# Shaping a nanobody against a Fusobacterium DNA methylase

The surface this nanobody covers combines hydrophobic strand residues, a helical stretch carrying charged and aromatic side chains, and a polar loop. It belongs to the DNA methylase adenine-specific domain-containing protein from Fusobacterium. All structures and binding outcomes here are computed, not measured.

Target sequence: MDINKQIDQLIGVTESYKAPEKLLEIVLDYHRLKKVTLEMLKAHNYKMDYDWFHEYFQSEHADRKNNKQDFTPNSIGNLLIRLNRKTEGIIYEPACGTGGIIIQNWNVAREQYGILHFNPNDRLYICEELTDRTIPFLLFNLALRGVNAIVVQCDALTRKAKTFYHVFNENNDFMEISEVSKIEPFHAKKVLGEFGLVYYLDEEKEGEKIE

Starting nanobody: QVQLVESGGGLVQAGGSLRLSCAVSGRTSSSNAFGWFRQAPGKEREFVATINGGGTTTLYADSVKGRFTISRDTAKNMVFLQMNSLKIEDTALYYCAVLVVAVRLVWSNVGAWDYWGQGTQVTVSS

In silico complex, binder last:
Amino acid sequence: MDINKQIDQLIGVTESYKAPEKLLEIVLDYHRLKKVTLEMLKAHNYKMDYDWFHEYFQSEHADRKNNKQDFTPNSIGNLLIRLNRKTEGIIYEPACGTGGIIIQNWNVAREQYGILHFNPNDRLYICEELTDRTIPFLLFNLALRGVNAIVVQCDALTRKAKTFYHVFNENNDFMEISEVSKIEPFHAKKVLGEFGLVYYLDEEKEGEKIE
Amino acid sequence: QVQLVESGGGLVQAGGSLRLSCAVSGRTSSSNAFGWFRQAPGKEREFVATINGGGTTTLYADSVKGRFTISRDTAKNMVFLQMNSLKIEDTALYYCAVLVVAVRLVWSNVGAWDYWGQGTQVTVSS
Repeated sequence: MDINKQIDQLIGVTESYKAPEKLLEIVLDYHRLKKVTLEMLKAHNYKMDYDWFHEYFQSEHADRKNNKQDFTPNSIGNLLIRLNRKTEGIIYEPACGTGGIIIQNWNVAREQYGILHFNPNDRLYICEELTDRTIPFLLFNLALRGVNAIVVQCDALTRKAKTFYHVFNENNDFMEISEVSKIEPFHAKKVLGEFGLVYYLDEEKEGEKIE
Repeated sequence: QVQLVESGGGLVQAGGSLRLSCAVSGRTSSSNAFGWFRQAPGKEREFVATINGGGTTTLYADSVKGRFTISRDTAKNMVFLQMNSLKIEDTALYYCAVLVVAVRLVWSNVGAWDYWGQGTQVTVSS
């Protein structure tokens, strides 16, 4: 069975290039997200320790090649976040693609603490990614693992942000799928500012309402 | 916009109990957090307690653990602070607040909170 075709069918598209837009609609609708996640888990034999979408993108282009090299760790935000780089606290990834590095961190934490002591509230992932193609898959990968995260669609070098997302596990239960919502830029920037992260808005791209 | 109105403050003897209420109006969601803060005369505003939007997860300042309980009525959009075994040092103006992006790591950070009530005075006498 062609797993890439099965992914397209579960997302509800006939062509893979249409998948990002459709998947974004799904992840922002908690009921649909839960349904698709259960079907995706089944299709991947309930294995959560790797990025299912890495292979999905091999024939279509690795989306990480389209991001600029992001080595501005001396930005003001990076100083504060680096204090908690292990498996607790703030985990900051400025070019995370579909989330492969985040999944590795998540799996190490899950193995380290075991199912009795693995609490979503012990970690906040802050993820920056540029493209419309990758953001929906990043959000899906985060939500299905029940994490808490803020995802910023931005250019990590210029700090120009388009959209802010909150991936939220209300009950602190790693067995639950996180809810995903868009955040009003003002509120998102305030919380991210507490960690020393600064973003600039492009008014033309900021028009999407969250309320 | 979110508006908050505190009530239930007053004068109480040390060792006594008091229950504060906060009526929250406006749009809220399960991804918000709700909190109580306090400011004693001559001091900065300090964290007391936080509860998540669903009412299932809480955080307390060390100085109030075991004595204060935060709770929430989601249907009535109310937040409560039950204060037991009150001490003179609990005397303060108590504020209710809302954190719109409820990141757990900033729950105790006064500067992160988005909306504030006007406060209700609690005075503990000997």

Numbering is sequential along each chain, not by an antibody scheme. Target residues are labelled as such, and all others are the binder's. Each step is compared with the current lead, initially the starting nanobody.

## Step 1: S30Y and L99W

Q: What happens with aromatics in CDR1 and CDR3?

A: The pair is predicted to destabilize the complex greatly. S30 only grazes target F168, E170 and E179, and L99 grazes target V191. Large rings may not fit, but no reliable pose emerges to confirm this.

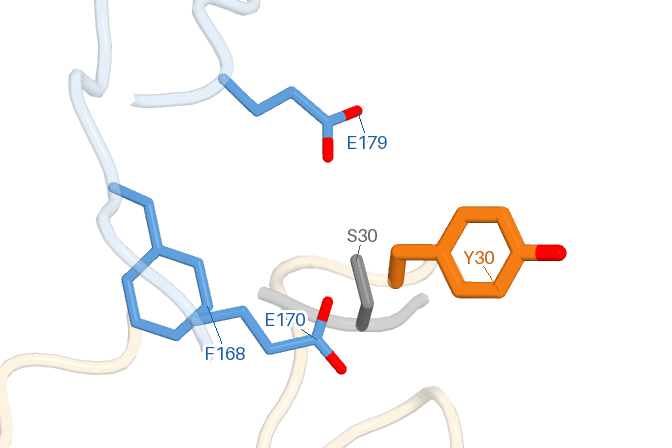
S30Y, old side chain gray and new orange, with target F168, E170 and E179 in blue. Here and below, any dashes link polar atoms that lie close in one sampled model; some don't hold up in repeat predictions, and the text doesn't count them.

## Step 2: V106Y and Y115Q

Q: How does CDR3 fare when it gains one tyrosine and loses another?

A: A much weaker binder is expected. In the current lead, V106 rests against target F195 and Y115 against target H187. The variant cannot be placed confidently, so disruption of either contact remains a guess.

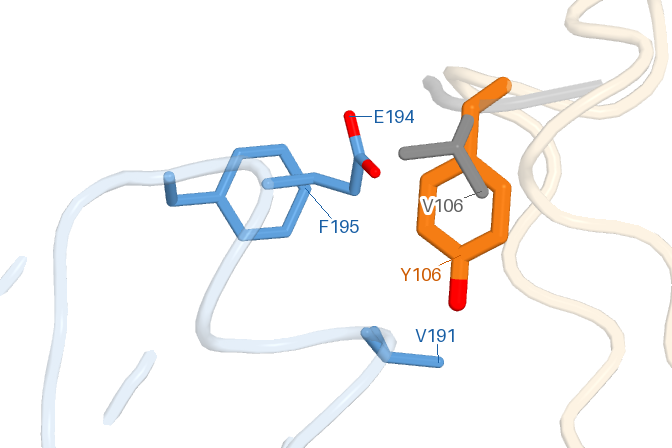
V106Y beside target V191, E194 and F195.

## Step 3: S30P, V100I and W113P

Q: What do two prolines and an isoleucine do?

A: They are predicted to destabilize the complex severely, leaving its geometry uncertain. Beforehand, V100 touches target H187 and the W113 backbone hydrogen-bonds to target K190. Proline restricts the backbone and could disturb that bond.

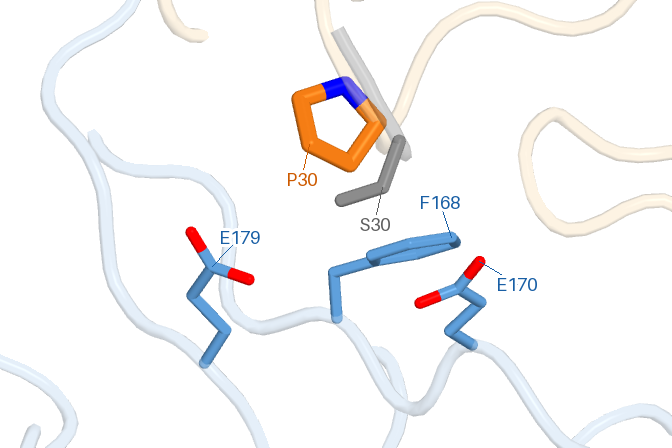
S30P, overlaid on the earlier pose, near target F168, E170 and E179.

## Step 4: V100P and G111N

Q: How does CDR3 respond to proline and asparagine?

A: This variant is expected to be a weaker binder. P100 still meets target H187, and N111, like glycine, skims target K190 and E194. A112 loses target E194, while S30 gains packing against target F168 and D114 a salt bridge to target K190. These mixed shifts do not explain the decline.

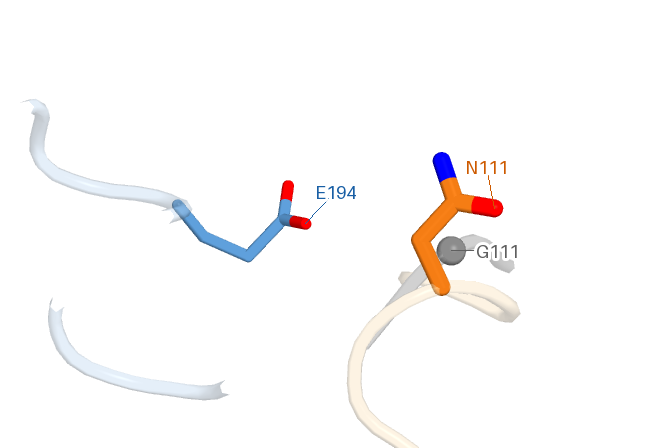
G111N beside target E194.

## Step 5: T57S, V100P and V101G

Q: What if that proline comes with smaller residues in CDR2 and CDR3?

A: Strong destabilization of the complex is predicted, with no dependable pose. T57 is peripheral, but V101 nestles against target H166, I183 and H187. Glycine removes that side chain, plausibly sacrificing its packing.

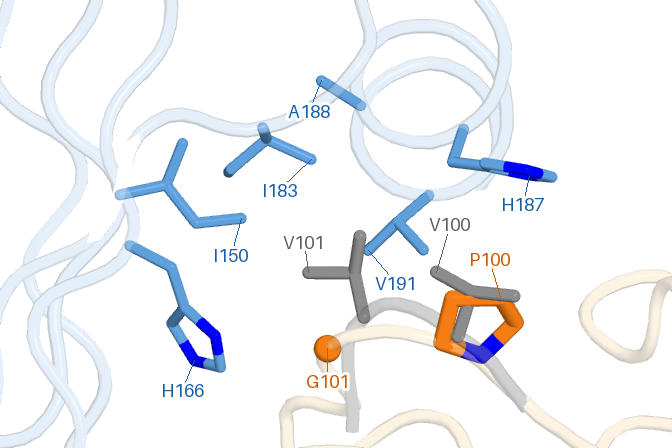
V101G and V100P, overlaid on the earlier pose, near target H166, I183 and H187.

## Step 6: S31F, L105M and D114E

Q: What comes of lengthening these side chains?

A: The result is expected to be a far weaker binder. Originally S31 contacts target F168, L105 lies on target G89 and I90, and D114 hydrogen-bonds to target H187. Extra length might upset this spacing, though the new arrangement is unresolved.

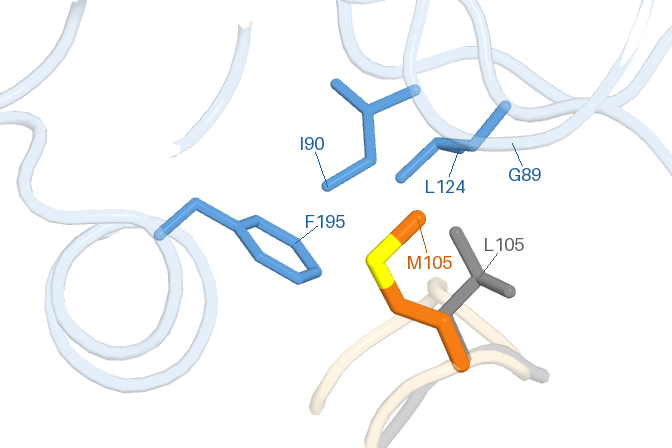
L105M, overlaid on the earlier pose, near target G89, I90, L124 and F195.

## Step 7: G53L and R104F

Q: How do hydrophobic replacements in CDR2 and CDR3 fare?

A: Together they are predicted to stabilize the complex, and the variant becomes the current lead. Where G53 hardly reached target E170, L53 bonds to it through its backbone. F104, like arginine, leans on target N121.

N52 adds packing and a hydrogen bond with target E170, and S31 bonds to target H166. The benefit may therefore come from better-seated loops more than from hydrophobic burial.

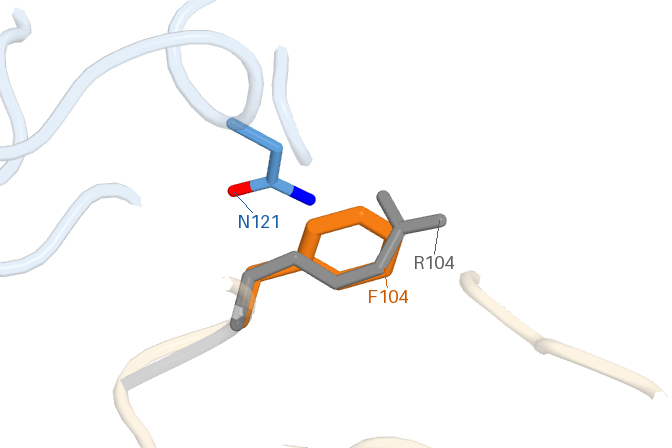
R104F beside target N121.

## Step 8: L105H and G111N

Q: What follows from making CDR3 more polar?

A: A stronger binder is expected, and both changes carry forward. H105 keeps leucine's contacts with target G89, I90 and L124 and adds target R123 and F195. Its flat, polar ring may suit this mixed surface. N111 remains marginal, and A112 loses its packing against target E194. The contacts point toward histidine, but its effect is not isolated.

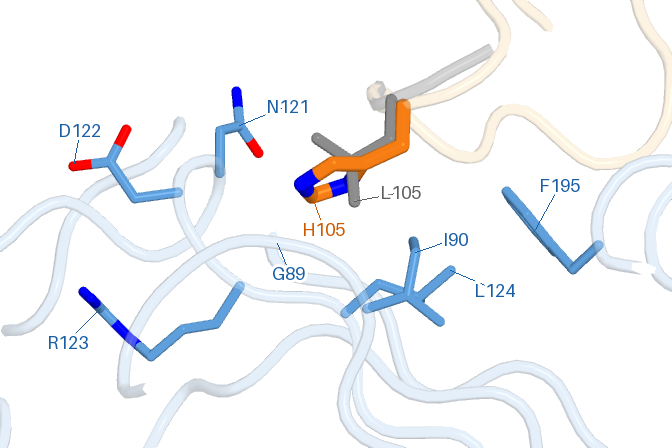
L105H among target G89, I90, R123, L124 and F195.

## Step 9: L99F, F104L and A112F

Q: What does redistributing phenylalanines in CDR3 do?

A: It is predicted to destabilize the complex sharply. F104 had contacted target N121, while L99 brushed target V191 and A112 brushed target K190 and E194. Crowding against that helical stretch is possible, but there is no trustworthy pose to inspect.

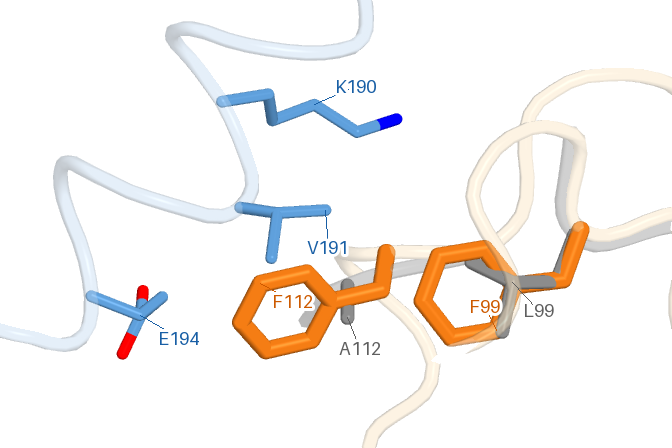
A112F and L99F near target K190, V191 and E194.

## Step 10: S31V, V103I and Y115D

Q: How does the binder take two branched side chains and an aspartate?

A: It is expected to be a much weaker binder. V31 loses serine's hydrogen bond to target H166 and contact with target F168, and D115 gives up tyrosine's packing against target H187. I103 stays on the hydrophobic patch, trading target H166 for target F195. N52 also loses a bond to target E170. New packing elsewhere against target F168 and E194 apparently cannot compensate.

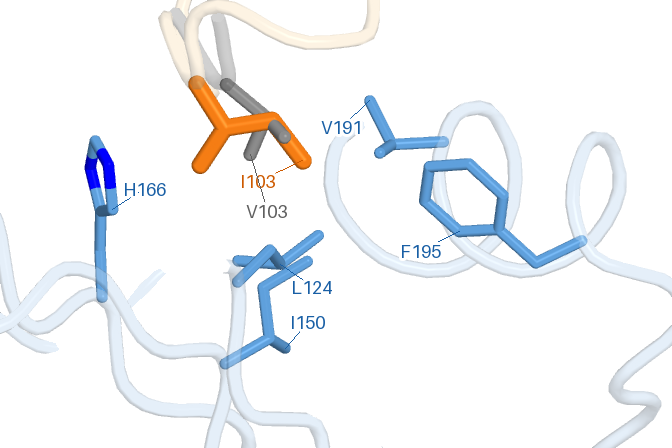
V103I among target L124, I150, H166, V191 and F195.

## Step 11: V100H and H105M

Q: What if histidine appears at 100 and methionine takes its place at 105?

A: The prediction is a greatly destabilized complex of uncertain structure. V100 had touched target H187, and H105 had reached from target I90 to target F195. Flexible methionine may not reproduce the ring's fit, though either change could be responsible.

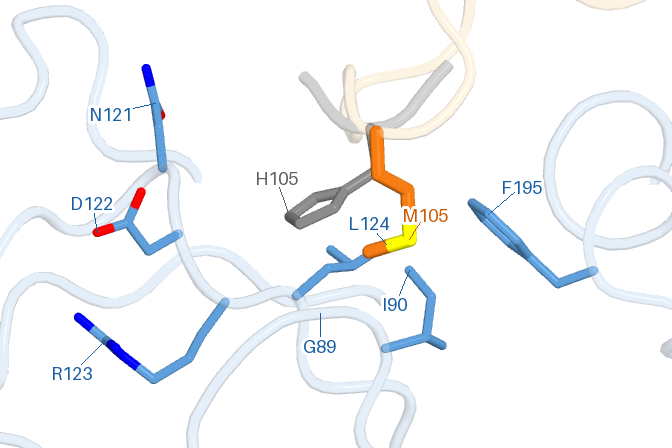
H105M, overlaid on the earlier pose, near target I90, R123, L124 and F195.

## Step 12: N52V and D114S

Q: What is the effect of removing an amide and a negative charge?

A: These changes are predicted to destabilize the complex. V52 contacts target F168 but lacks asparagine's hydrogen bonds to target E170. L53, G54 and T56 also lose their bonds to that target loop. S114 still bonds to target H187 but cannot keep the salt bridge to target K190. Gains at V101 and A102 seem insufficient to offset these polar losses.

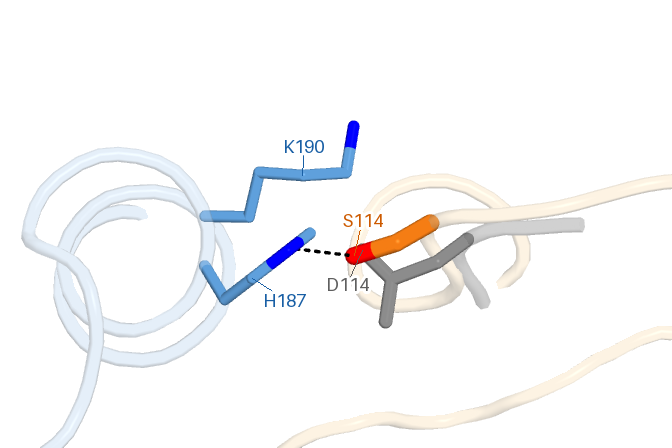
D114S beside target H187 and K190.

## Step 13: N52H and V103L

Q: How do somewhat larger residues fare here?

A: The variant is expected to be a far weaker binder, and its placement is unclear. N52 had bonded to target E170, while V103 sat against target L124, I150, H166 and V191. Both sites may be sensitive to shape.

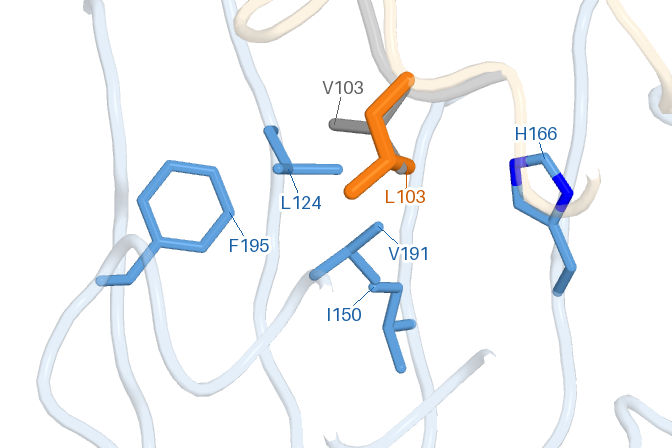
V103L among target L124, I150, H166 and V191.

## Step 14: L53G, F104R and H105L

Q: What happens when these starting residues return?

A: The reversal is predicted to destabilize the complex. G53 and N52 each lose a hydrogen bond to target E170, L105 retains only target G89 and I90, and R104 still meets target N121. Since N111 remains, the comparison supports L53, F104 and H105 as a group.

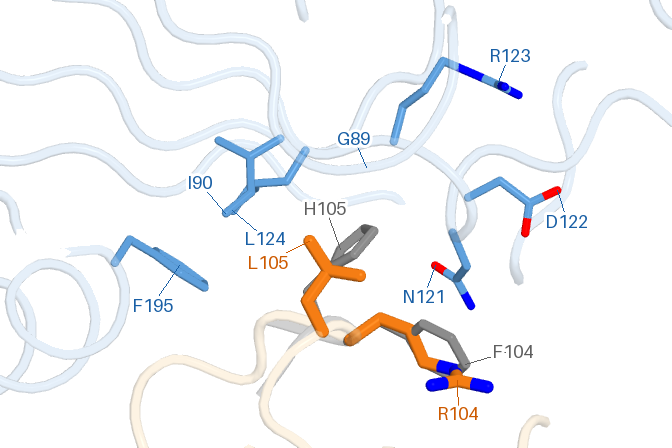
H105L and F104R near target G89, I90, N121 and F195.

## Step 15: N52S and V101Q

Q: What about serine in CDR2 with glutamine in CDR3?

A: A much weaker binder is expected, with no convincing pose. Serine may be too short to copy the bonds from N52 to target E170, and polar glutamine may fit poorly where V101 met target I183 and V191.

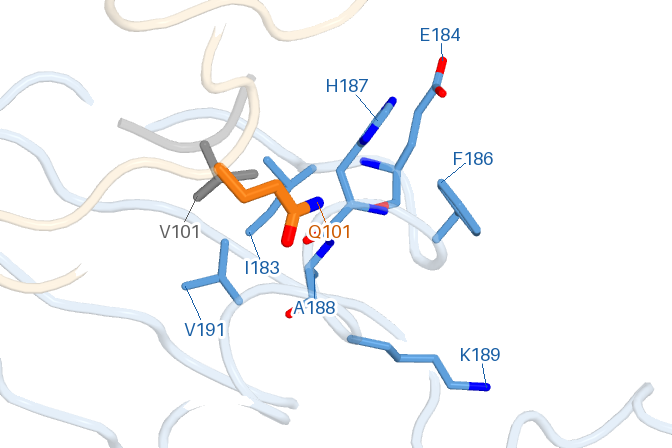
V101Q, overlaid on the earlier pose, near target I183, H187 and V191.

## Step 16: S31K, L53N and G54S

Q: What do a positive charge in CDR1 and polar groups in CDR2 do?

A: They are predicted to stabilize the complex, and all join the current lead. K31 gives up serine's bond to target H166 but lies along target F168 and S181 and forms a salt bridge with target E179. S54 keeps glycine's backbone bond to target E170 and adds hydrogen bonds to target E170 and N171.

N53 and N52 each lose a bond to target E170. Charge pairing and the new hydroxyl plausibly outweigh those losses.

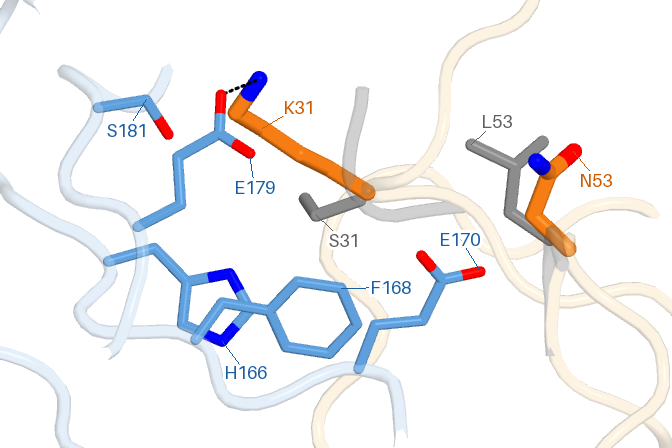
S31K and L53N near target F168, E170, E179 and S181.

## Step 17: S30T, N52K and V106D

Q: How do a threonine and two further charges fare?

A: They are predicted to destabilize the complex heavily, and no pose is credible. N52 had bonded to the backbone of target E170, and V106 had touched target V191, E194 and F195. Aspartate there would face hydrophobic groups and a like charge, a probable mismatch.

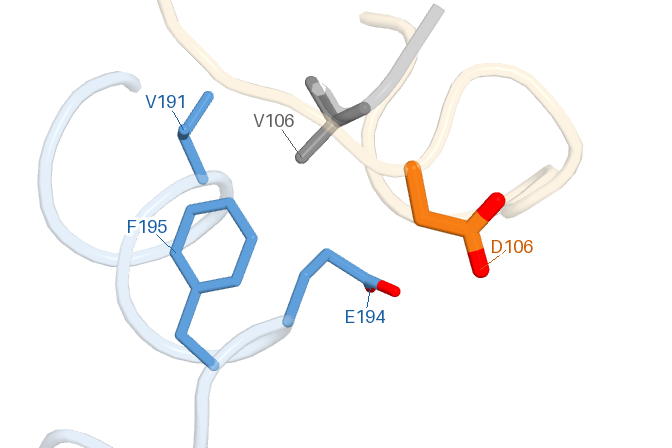
V106D, overlaid on the earlier pose, near target V191, E194 and F195.

## Step 18: H105N and W113Q

Q: What if amides replace these CDR3 rings?

A: This is expected to give a far weaker binder. In the current lead, H105 packs broadly and bonds to the backbone of target N121, while the W113 backbone bonds to target K190. The rings may support packing or loop shape, but the variant's contacts cannot be assigned.

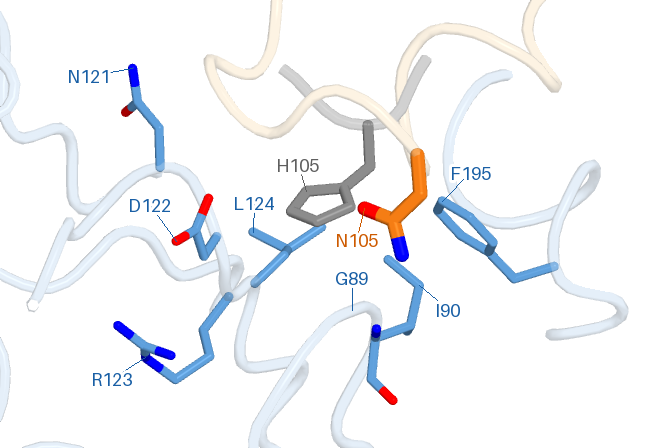
H105N among target I90, N121, R123, L124 and F195.

## The resulting design

The best design comes from step 16 and is expected to be a much stronger binder than the start. It carries S31K, G53N, G54S, R104F, L105H and G111N, and its interface is confidently modelled.

Final sequence: QVQLVESGGGLVQAGGSLRLSCAVSGRTSSKNAFGWFRQAPGKEREFVATINNSGTTTLYADSVKGRFTISRDTAKNMVFLQMNSLKIEDTALYYCAVLVVAVFHVWSNVNAWDYWGQGTQVTVSS

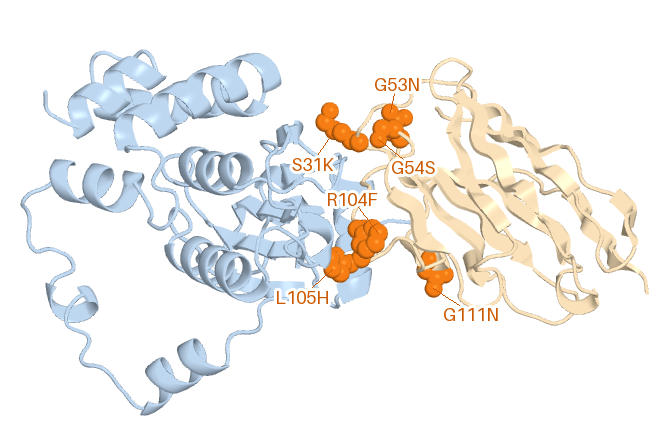
The whole final complex, with the target pale blue, the binder pale orange and side chains that differ from the start as orange spheres.

## What this target wants from a binder

Every step combines changes, so individual preferences are inferred. In CDR3, the predictions favor compact hydrophobic side chains: V101 against target I183 and H187, V103 against target L124 and I150, and V106 against target V191 and F195. Beside them, they favor histidine at 105 and the pairing of D114 and Y115 at target H187, with the aspartate also bridging to target K190.

Elsewhere, the predictions favor polar complementarity: lysine at 31 opposite target E179, and the hydrogen-bonding residues N52, S54 and T56 along target E170 and N171.

They disfavor combinations that replace N52, W113 or the CDR3 valines at 100, 101, 103 and 106, introduce loop prolines, or put large aromatics at the marginal binder positions 30, 99 and 112.